The target is an ABM domain-containing protein from an unclassified Mycolicibacterium.

Target sequence: MNMVTVLAHLRANRGEGEAVEQILTEIVSAARAFDGCIDVRVVRELDDSDQLVIIEKWRDRADFEKFAAVGAEHGPAAKLVKHLQKEPAIRFFEDANI

Starting minibinder: MSEENKKLIERLEEIAENVDKMPPEEIEKLFVSFFADYAKAKFEGKVNLKVLKEPFKELLEKLEKNGKDFDWMIEIIKNILDSIDKEEENQ

Predicted complex (target, then binder):
């Protein structure tokens, strides 16, 4: 099975974690609808509400990359960037099968 | 037809009827709300893509006629329609 786990670390501007979460509601809804998306969850760091991680499962990396390119100029992803200190840190994983 | 799929069709038809009558921001809200319901139904195995194909096509046509503010939505619908076409090929 070639399923891919994606972790996207988002560092919101100071005090803007809630704004990031509101925008993520739109992005996550779209992601869950996209062909190839298996699961998406957003988690908030317990001691730092401006640090978020999007935990995703996709059929393959290409499906994620296709979704990530959607609406970069005019969509919710474009709105997200102004609330972040830096570009999301995105890393790709395969199941270790343990 | 199942109640979930009838509801999804009605939501797509509502959006399509209003694309040229509402601000793009309001259409985006309807779209996001629809995909929350669609994703839930899809996860539960309740989506019949065959009955949603024509409603998705109609919405796509309306969005394409109404400008660049909908490019994000257009790409998502094209993705879904492509997946339906692939399913029909494989039966």
């Amino acid at each position: 099975m070639n399923m891919v786990t994606v972790l996207a670390h988002l560092r919101a501007n100071r005090g803007e974690g809630e704004a990031v979460e509101q925008i993520l509601t739109e992005i996550v809804s779209a992601a869950r609808a996209f062909d190839g998306c298996i699961d998406v969850r957003v988690v908030r760091e317990l001691d730092d509400s401006d640090q978020l991680v999007i935990i995703e499962k996709w059929r393959d990396r290409a499906d994620f990359e296709k979704f990530a390119a959607v609406g970069a100029e005019h969509g919710p992803a474009a709105k997200l960037v102004k609330h972040l200190q830096k570009e999301p840190a995105i890393r790709f994983f395969e199941d270790a099968n343990i | 037809m199942s109640e979930e799929n009838k509801k999804l069709i009605e939501r797509l038809e509502e959006i399509a009827e209003n694309v040229d009558k509402m601000p793009p921001e309001e259409i985006e809200k309807l779209f996001v709300s629809f995909f929350a319901d669609y994703a839930k139904a899809k996860f539960e195995g309740k989506v019949n893509l065959k009955v949603l194909k024509e409603p998705f096509k109609e919405l796509l046509e309306k969005l394409e006629k109404n400008g660049k503010d909908f490019d994000w939505m257009i790409e998502i619908i094209k993705n879904i329609l492509d997946s339906i076409d692939k399913e029909e090929e494989n039966q």

However plausible they look, the structures and binding effects described here are all computed, not measured.

The first candidate is A39G + S83V. In the starting binder, Ala39 on helix 2 rests against the target's Arg32, and Ser83 on helix 4 against its Asp35. Predicted binding is reduced, and the model no longer places the binder with confidence. Glycine removes a methyl contact and tends to loosen helices, while valine puts a branched, nonpolar group beside a carboxylate. Either could be responsible, and neither is kept.

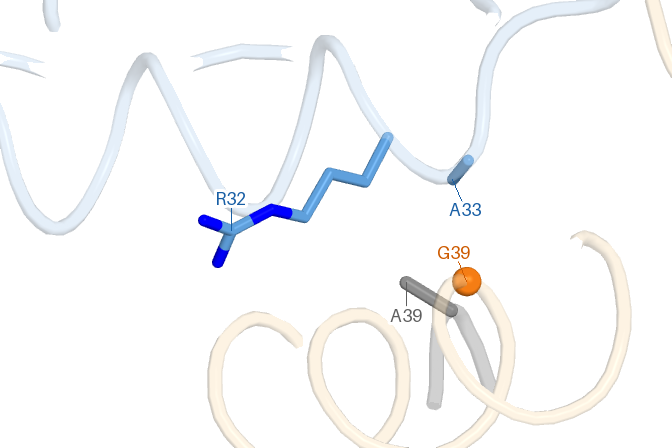
A39G beside target Arg32 and Ala33, with the old side chain in gray, the new one in orange and target residues in blue. In every panel, a dashed line is a polar contact in that particular model; only those that persist from model to model count as bonds in the text.

Next comes E28A + Y38V, both on helix 2. Glu28 forms a salt bridge with target Lys79 but also lies near the like-charged target Glu26, and Tyr38 covers target Ala33. This candidate scores far below the start, with no dependable bound structure. Losing the salt bridge or the ring's packing may outweigh any relief from charge repulsion.

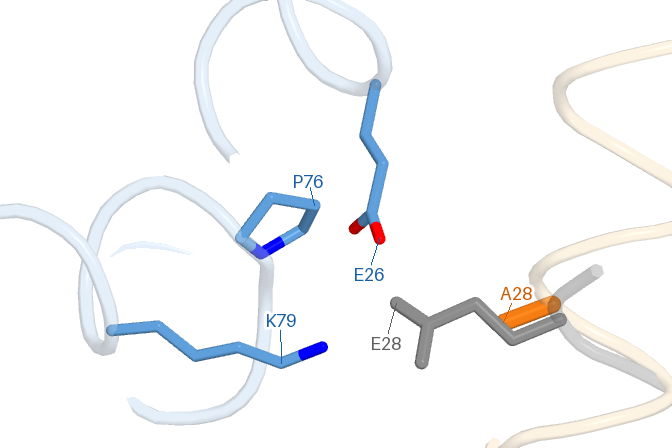
E28A, laid onto the earlier design's pose, with target Glu26, Pro76 and Lys79.

E28R + Y38K puts positive charges at the same positions, replacing the glutamate near target Glu26 and Lys79 and the tyrosine over target Ala33. It is expected to be a much weaker binder than the start, and its placement is uncertain. Arginine might suit the target's glutamate yet repel its lysine. Both candidates also remove Tyr38, which makes that ring a suspect, though neither isolates it.

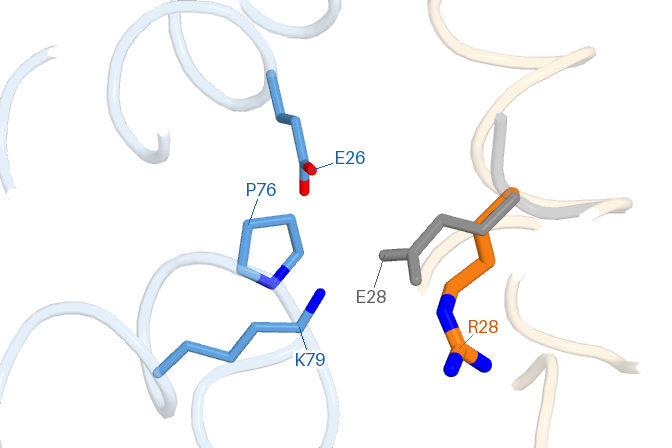
E28R, superimposed on the earlier design's pose, near target Glu26, Pro76 and Lys79.

On helix 4, N79H + S83V replaces two neighbors of a target loop. The binder's Asn79 lies against target Phe34 and Asp35 and hydrogen-bonds to the backbone of that aspartate, a residue Ser83 also touches. Predicted binding is greatly reduced relative to the start. No reliable pose emerges, but a histidine ring may be unable to reproduce the amide's hydrogen bond, and valine may add a cost of its own.

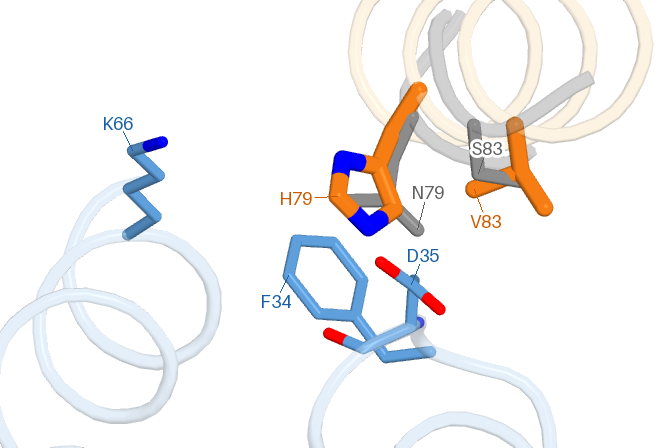
N79H + S83V with target Phe34, Asp35 and Lys66.

Y38L + N79S changes the tyrosine over target Ala33 together with the asparagine bonded to target Asp35. The pair scores far below the starting design, which remains the best design so far. The new contacts cannot be assigned. Serine may be too short to reach the loop backbone, and leucine lacks tyrosine's broad, flat face.

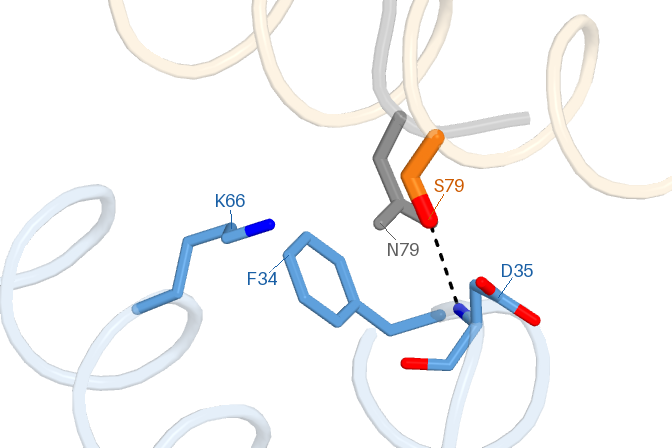
N79S alongside target Phe34, Asp35 and Lys66.

D71E + E75F alters two acidic residues on helix 4. Asp71 has no consistent contact with the target, while Glu75 leans on target Val70. Predicted binding is greatly improved, and this becomes the best design so far, with both changes carried forward.

Glu71, longer by a methylene, now touches target His74 and hydrogen-bonds to it. Phe75 settles among target Phe34, Lys66, Phe67 and Val70, a largely nonpolar patch that probably suits an aromatic ring better than a carboxylate, which is costly to strip of water. Elsewhere, the binder's Phe35, Trp72 and Ile76 gain contacts with target Ser29, Phe67 and Phe34, respectively, while its Glu28 loses the salt bridge. Both changes look useful, but their shares of the gain cannot be separated here.

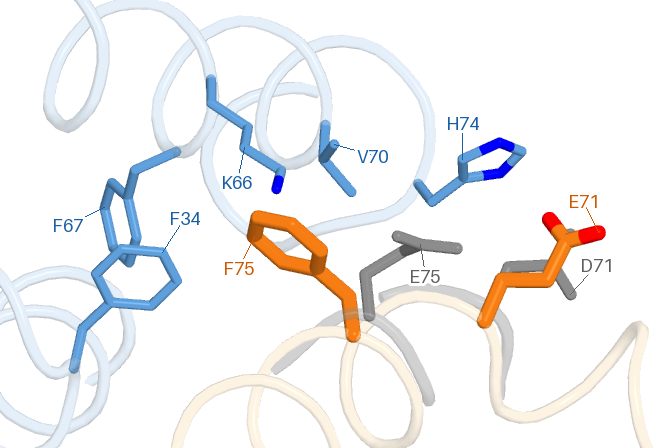
D71E + E75F among target Phe34, Lys66, Phe67, Val70 and His74.

F75M exchanges the ring that touches target Phe34, Lys66, Phe67 and Val70 for a flexible nonpolar chain. The candidate scores below the best design so far. Methionine keeps those partners except Lys66. The binder's Phe35 also loses target Ser29, and its Trp72 loses target Phe67 and Gly71. The likeliest reading is that methionine has suitable chemistry but fills the patch less well than a rigid ring.

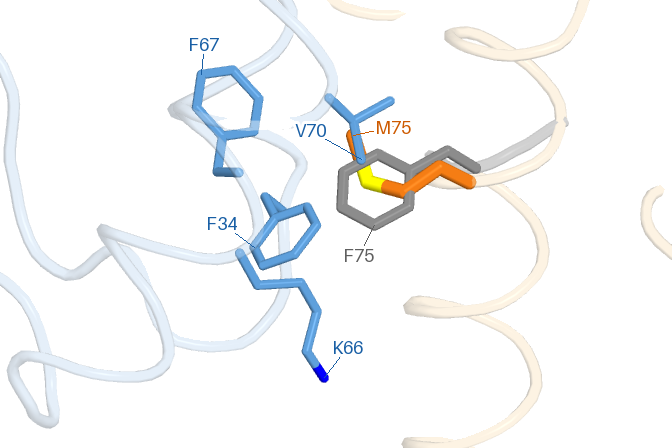
F75M facing target Phe34, Lys66, Phe67 and Val70.

In F35N + S83Y, the outgoing residues are Phe35 on helix 2, which contacts target Ser29 and Ala33, and Ser83, next to target Asp35. Predicted binding is essentially unchanged, so the pair is not adopted. Asn35 retains the ring's partners and adds target Ala30, while Tyr83 still meets the aspartate. Binder position 35 apparently does not need an aromatic group, although opposing effects of the two changes could be canceling out.

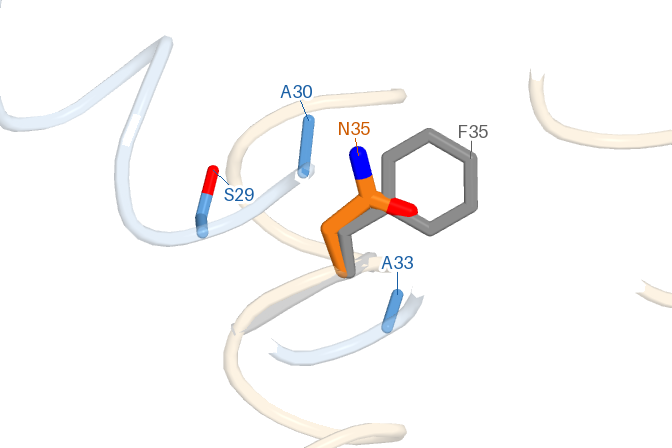
F35N next to target Ser29, Ala30 and Ala33.

K42V + E71F swaps two charged residues for nonpolar ones. Lys42 on helix 2 only grazes target Ala33 and Asp35, whereas Glu71 hydrogen-bonds to target His74. The result is expected to be a much weaker binder than the best design so far. Val42 has no lasting contact, and Phe71 lies against target Val70 and His74 without the hydrogen bond. That missing bond may matter, as may the loss of a positive charge near the target's aspartate.

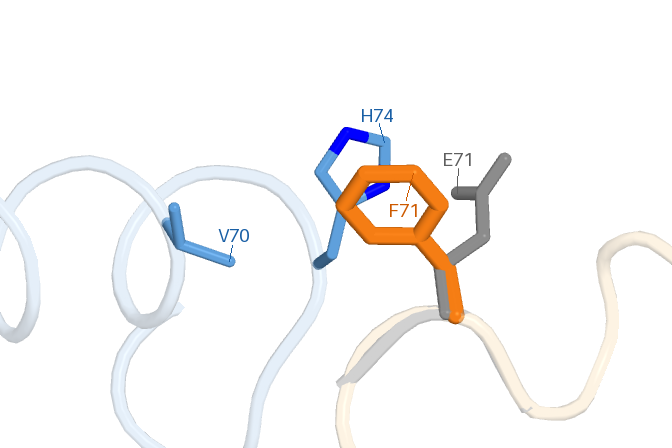
E71F with target Val70 and His74.

K42H changes only the lysine at the edge of target Ala33 and Asp35. It scores far below the best design so far. His42 makes no steady contact, the binder's Phe35 parts from target Ser29, and its Trp72 from target Phe67 and Gly71. The lysine's faint contacts hardly explain so large an effect. Longer-range attraction to target Asp35 is one possibility, since histidine is mostly neutral.

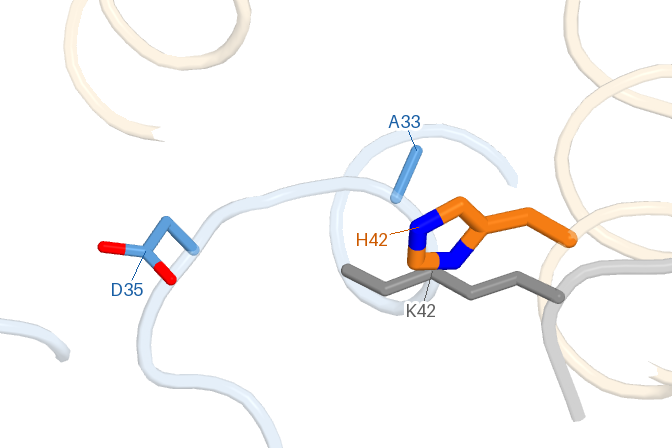
K42H near target Ala33 and Asp35.

N79D turns an amide into a carboxylate where the binder touches target Phe34 and bonds to the backbone of target Asp35. Predicted binding is sharply reduced, and the complex has no trustworthy pose. The side chains are nearly the same shape, which points to chemistry: aspartate cannot donate a hydrogen bond to a backbone carbonyl, and it brings negative charge toward an acidic residue.

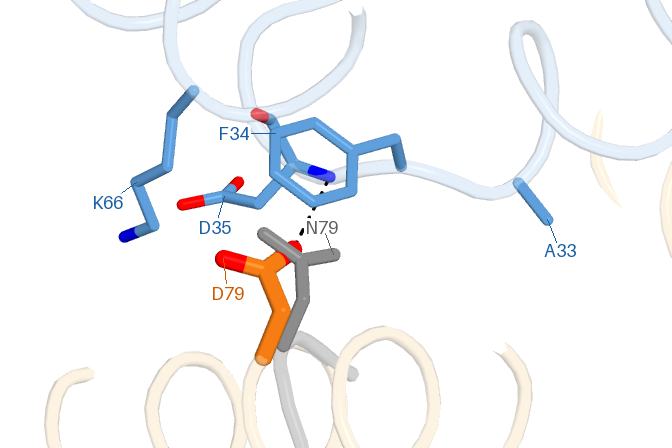
N79D beside target Ala33, Phe34, Asp35 and Lys66.

A39I + E71Q enlarges the alanine against target Arg32 and neutralizes the glutamate bonded to target His74. This candidate scores far below the best design so far. Yet Ile39 touches target Arg32 and Ala33, and Gln71 keeps the hydrogen bond, so the contacts offer no clear explanation. Isoleucine may crowd a close approach between helices, or the charge at position 71 may count.

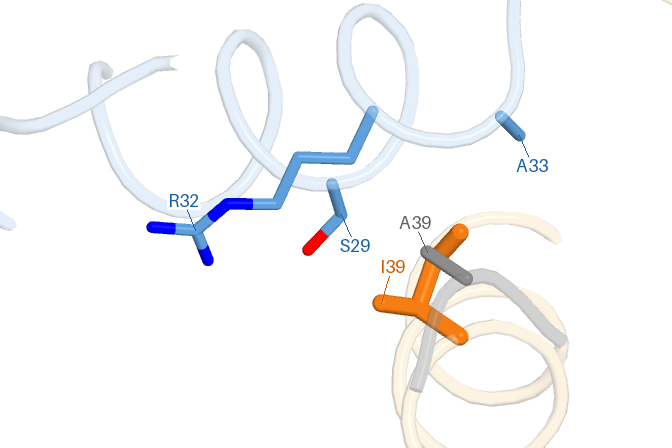
A39I with target Ser29, Arg32 and Ala33.

F75K puts lysine in place of the helix 4 ring that sits among target Phe34, Lys66, Phe67 and Val70. Predicted binding is greatly reduced, and the binder's position becomes uncertain. The mostly nonpolar patch probably has little to offer a charged amine, and the nearby target Lys66 may repel it. That would fit the other residues tried here, as both nonpolar versions score above both charged ones.

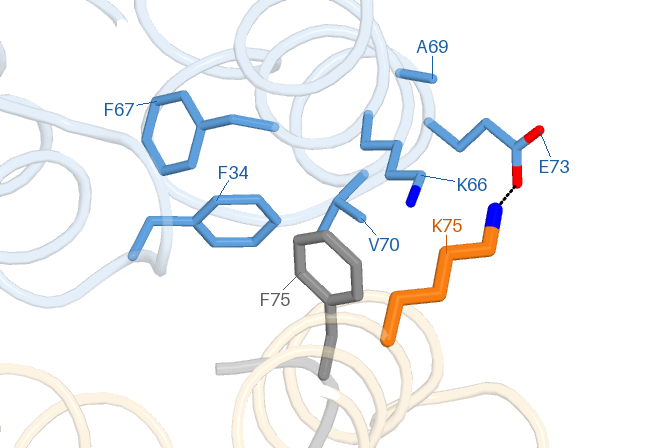
F75K with target Phe34, Lys66, Phe67, Ala69, Val70 and Glu73.

With A36L, a helix 2 alanine that just brushes target Ser29 becomes leucine. A weaker binder is expected. Leu36 does make fuller contact with the serine, but a bulky nonpolar group is a poor partner for a hydroxyl and may hold the helices apart. Added contact is not necessarily favorable contact.

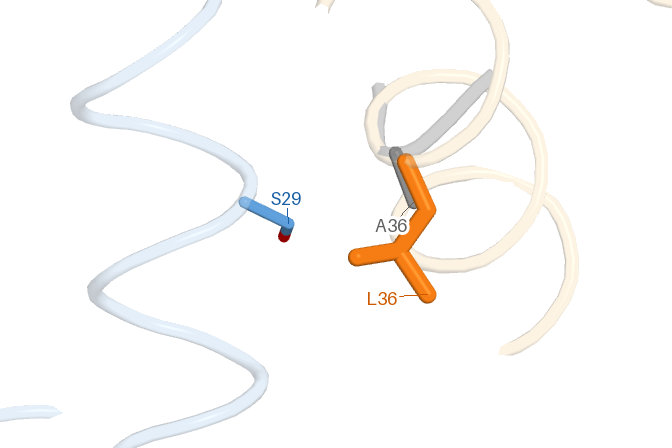
A36L opposite target Ser29.

W72L + N79Y replaces two residues on helix 4. Trp72 spreads across target Ala30, Phe67, Val70, Gly71, Gly75 and Pro76, and Asn79 engages the target loop at Phe34 and Asp35. Compared with the best design so far, predicted binding is greatly reduced, with no well-defined bound arrangement. Leucine probably cannot cover the surface that the indole spans, and tyrosine may be too large for the asparagine's site. Their separate costs are unknown.

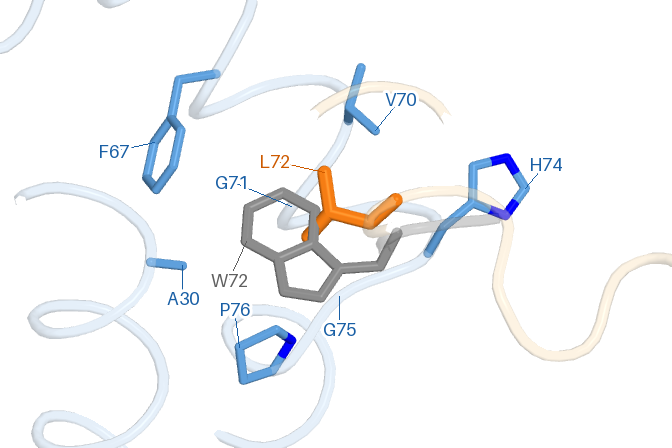
W72L, overlaid on the earlier design's pose, with target Ala30, Phe67, Val70, Gly71, His74, Gly75 and Pro76.

N79L substitutes a nonpolar side chain of similar size for the asparagine that touches target Phe34 and bonds to the backbone of target Asp35. The candidate scores far below the best design so far and cannot be placed reliably. Leucine has no side-chain group that can make the hydrogen bond. Together with the aspartate result, this suggests that the site needs the amide as well as the shape, and the paired changes to histidine, serine and tyrosine are consistent with that.

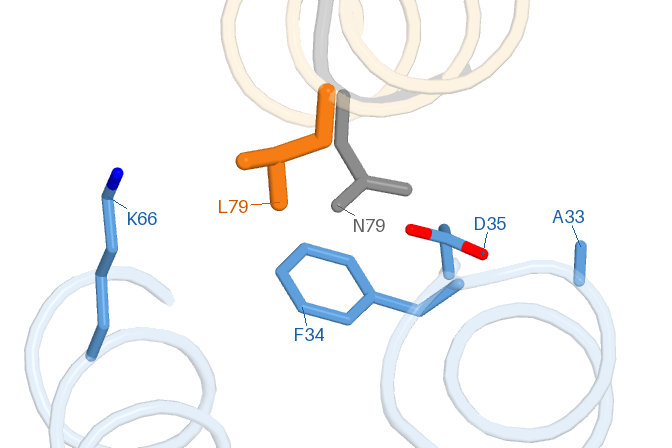
N79L, set onto the earlier design's pose, beside target Ala33, Phe34, Asp35 and Lys66.

F35T places threonine on helix 2 where phenylalanine lies against target Ser29 and Ala33. Predicted binding is improved, and the change is kept. Thr35 hydrogen-bonds to target Ser29 and touches target Ala30 and Ala33. The binder's Val32 and Ala36 also gain backbone hydrogen bonds to that serine, although its Trp72 loses contact with target Phe67 and Gly71. A small hydroxyl-bearing residue probably lets helix 2 settle closer and satisfy the serine. Asparagine here made no such bond, which may be why that candidate brought no gain.

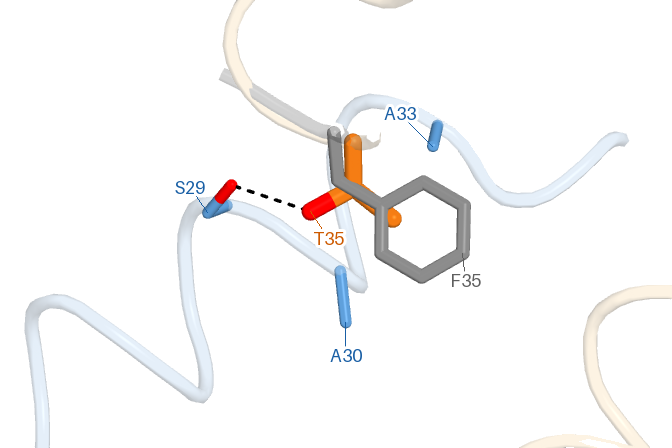
F35T against target Ser29, Ala30 and Ala33.

The best design overall is F35T + D71E + E75F. It scores far above the start, and its interface is predicted with confidence.

Final minibinder: MSEENKKLIERLEEIAENVDKMPPEEIEKLFVSFTADYAKAKFEGKVNLKVLKEPFKELLEKLEKNGKDFEWMIFIIKNILDSIDKEEENQ

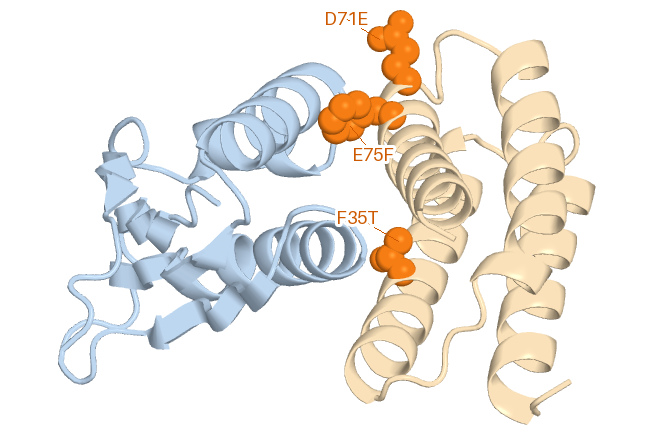
The whole final complex, with the target in pale blue, the binder in pale orange and the side chains that differ from the start as orange spheres.

The predictions favor a binder that meets this target's nonpolar patch with large hydrophobic residues on helix 4. At binder position 75, facing target Phe34, Phe67 and Val70, phenylalanine is preferred to methionine, and charge is best avoided. Trp72 and Ile76 extend that packing, though neither is tested alone. Polar contacts flank this core. Asn79 bonds to the backbone of target Asp35, and every candidate that replaces it scores far lower. Glu71 pairs with target His74 and looks worth keeping, although it is only ever changed alongside another residue.

On helix 2, the predictions favor compact side chains opposite target Ser29 through Ala33: threonine at 35 for its hydrogen bond, alanine rather than leucine at 36, and probably alanine at 39, where glycine and isoleucine each appear in lower-scoring pairs. The evidence for keeping the Tyr38 ring also comes from paired changes. Lysine is favored at binder position 42 despite its faint contacts, so avoid assuming that a residue at the rim of the interface is free to change.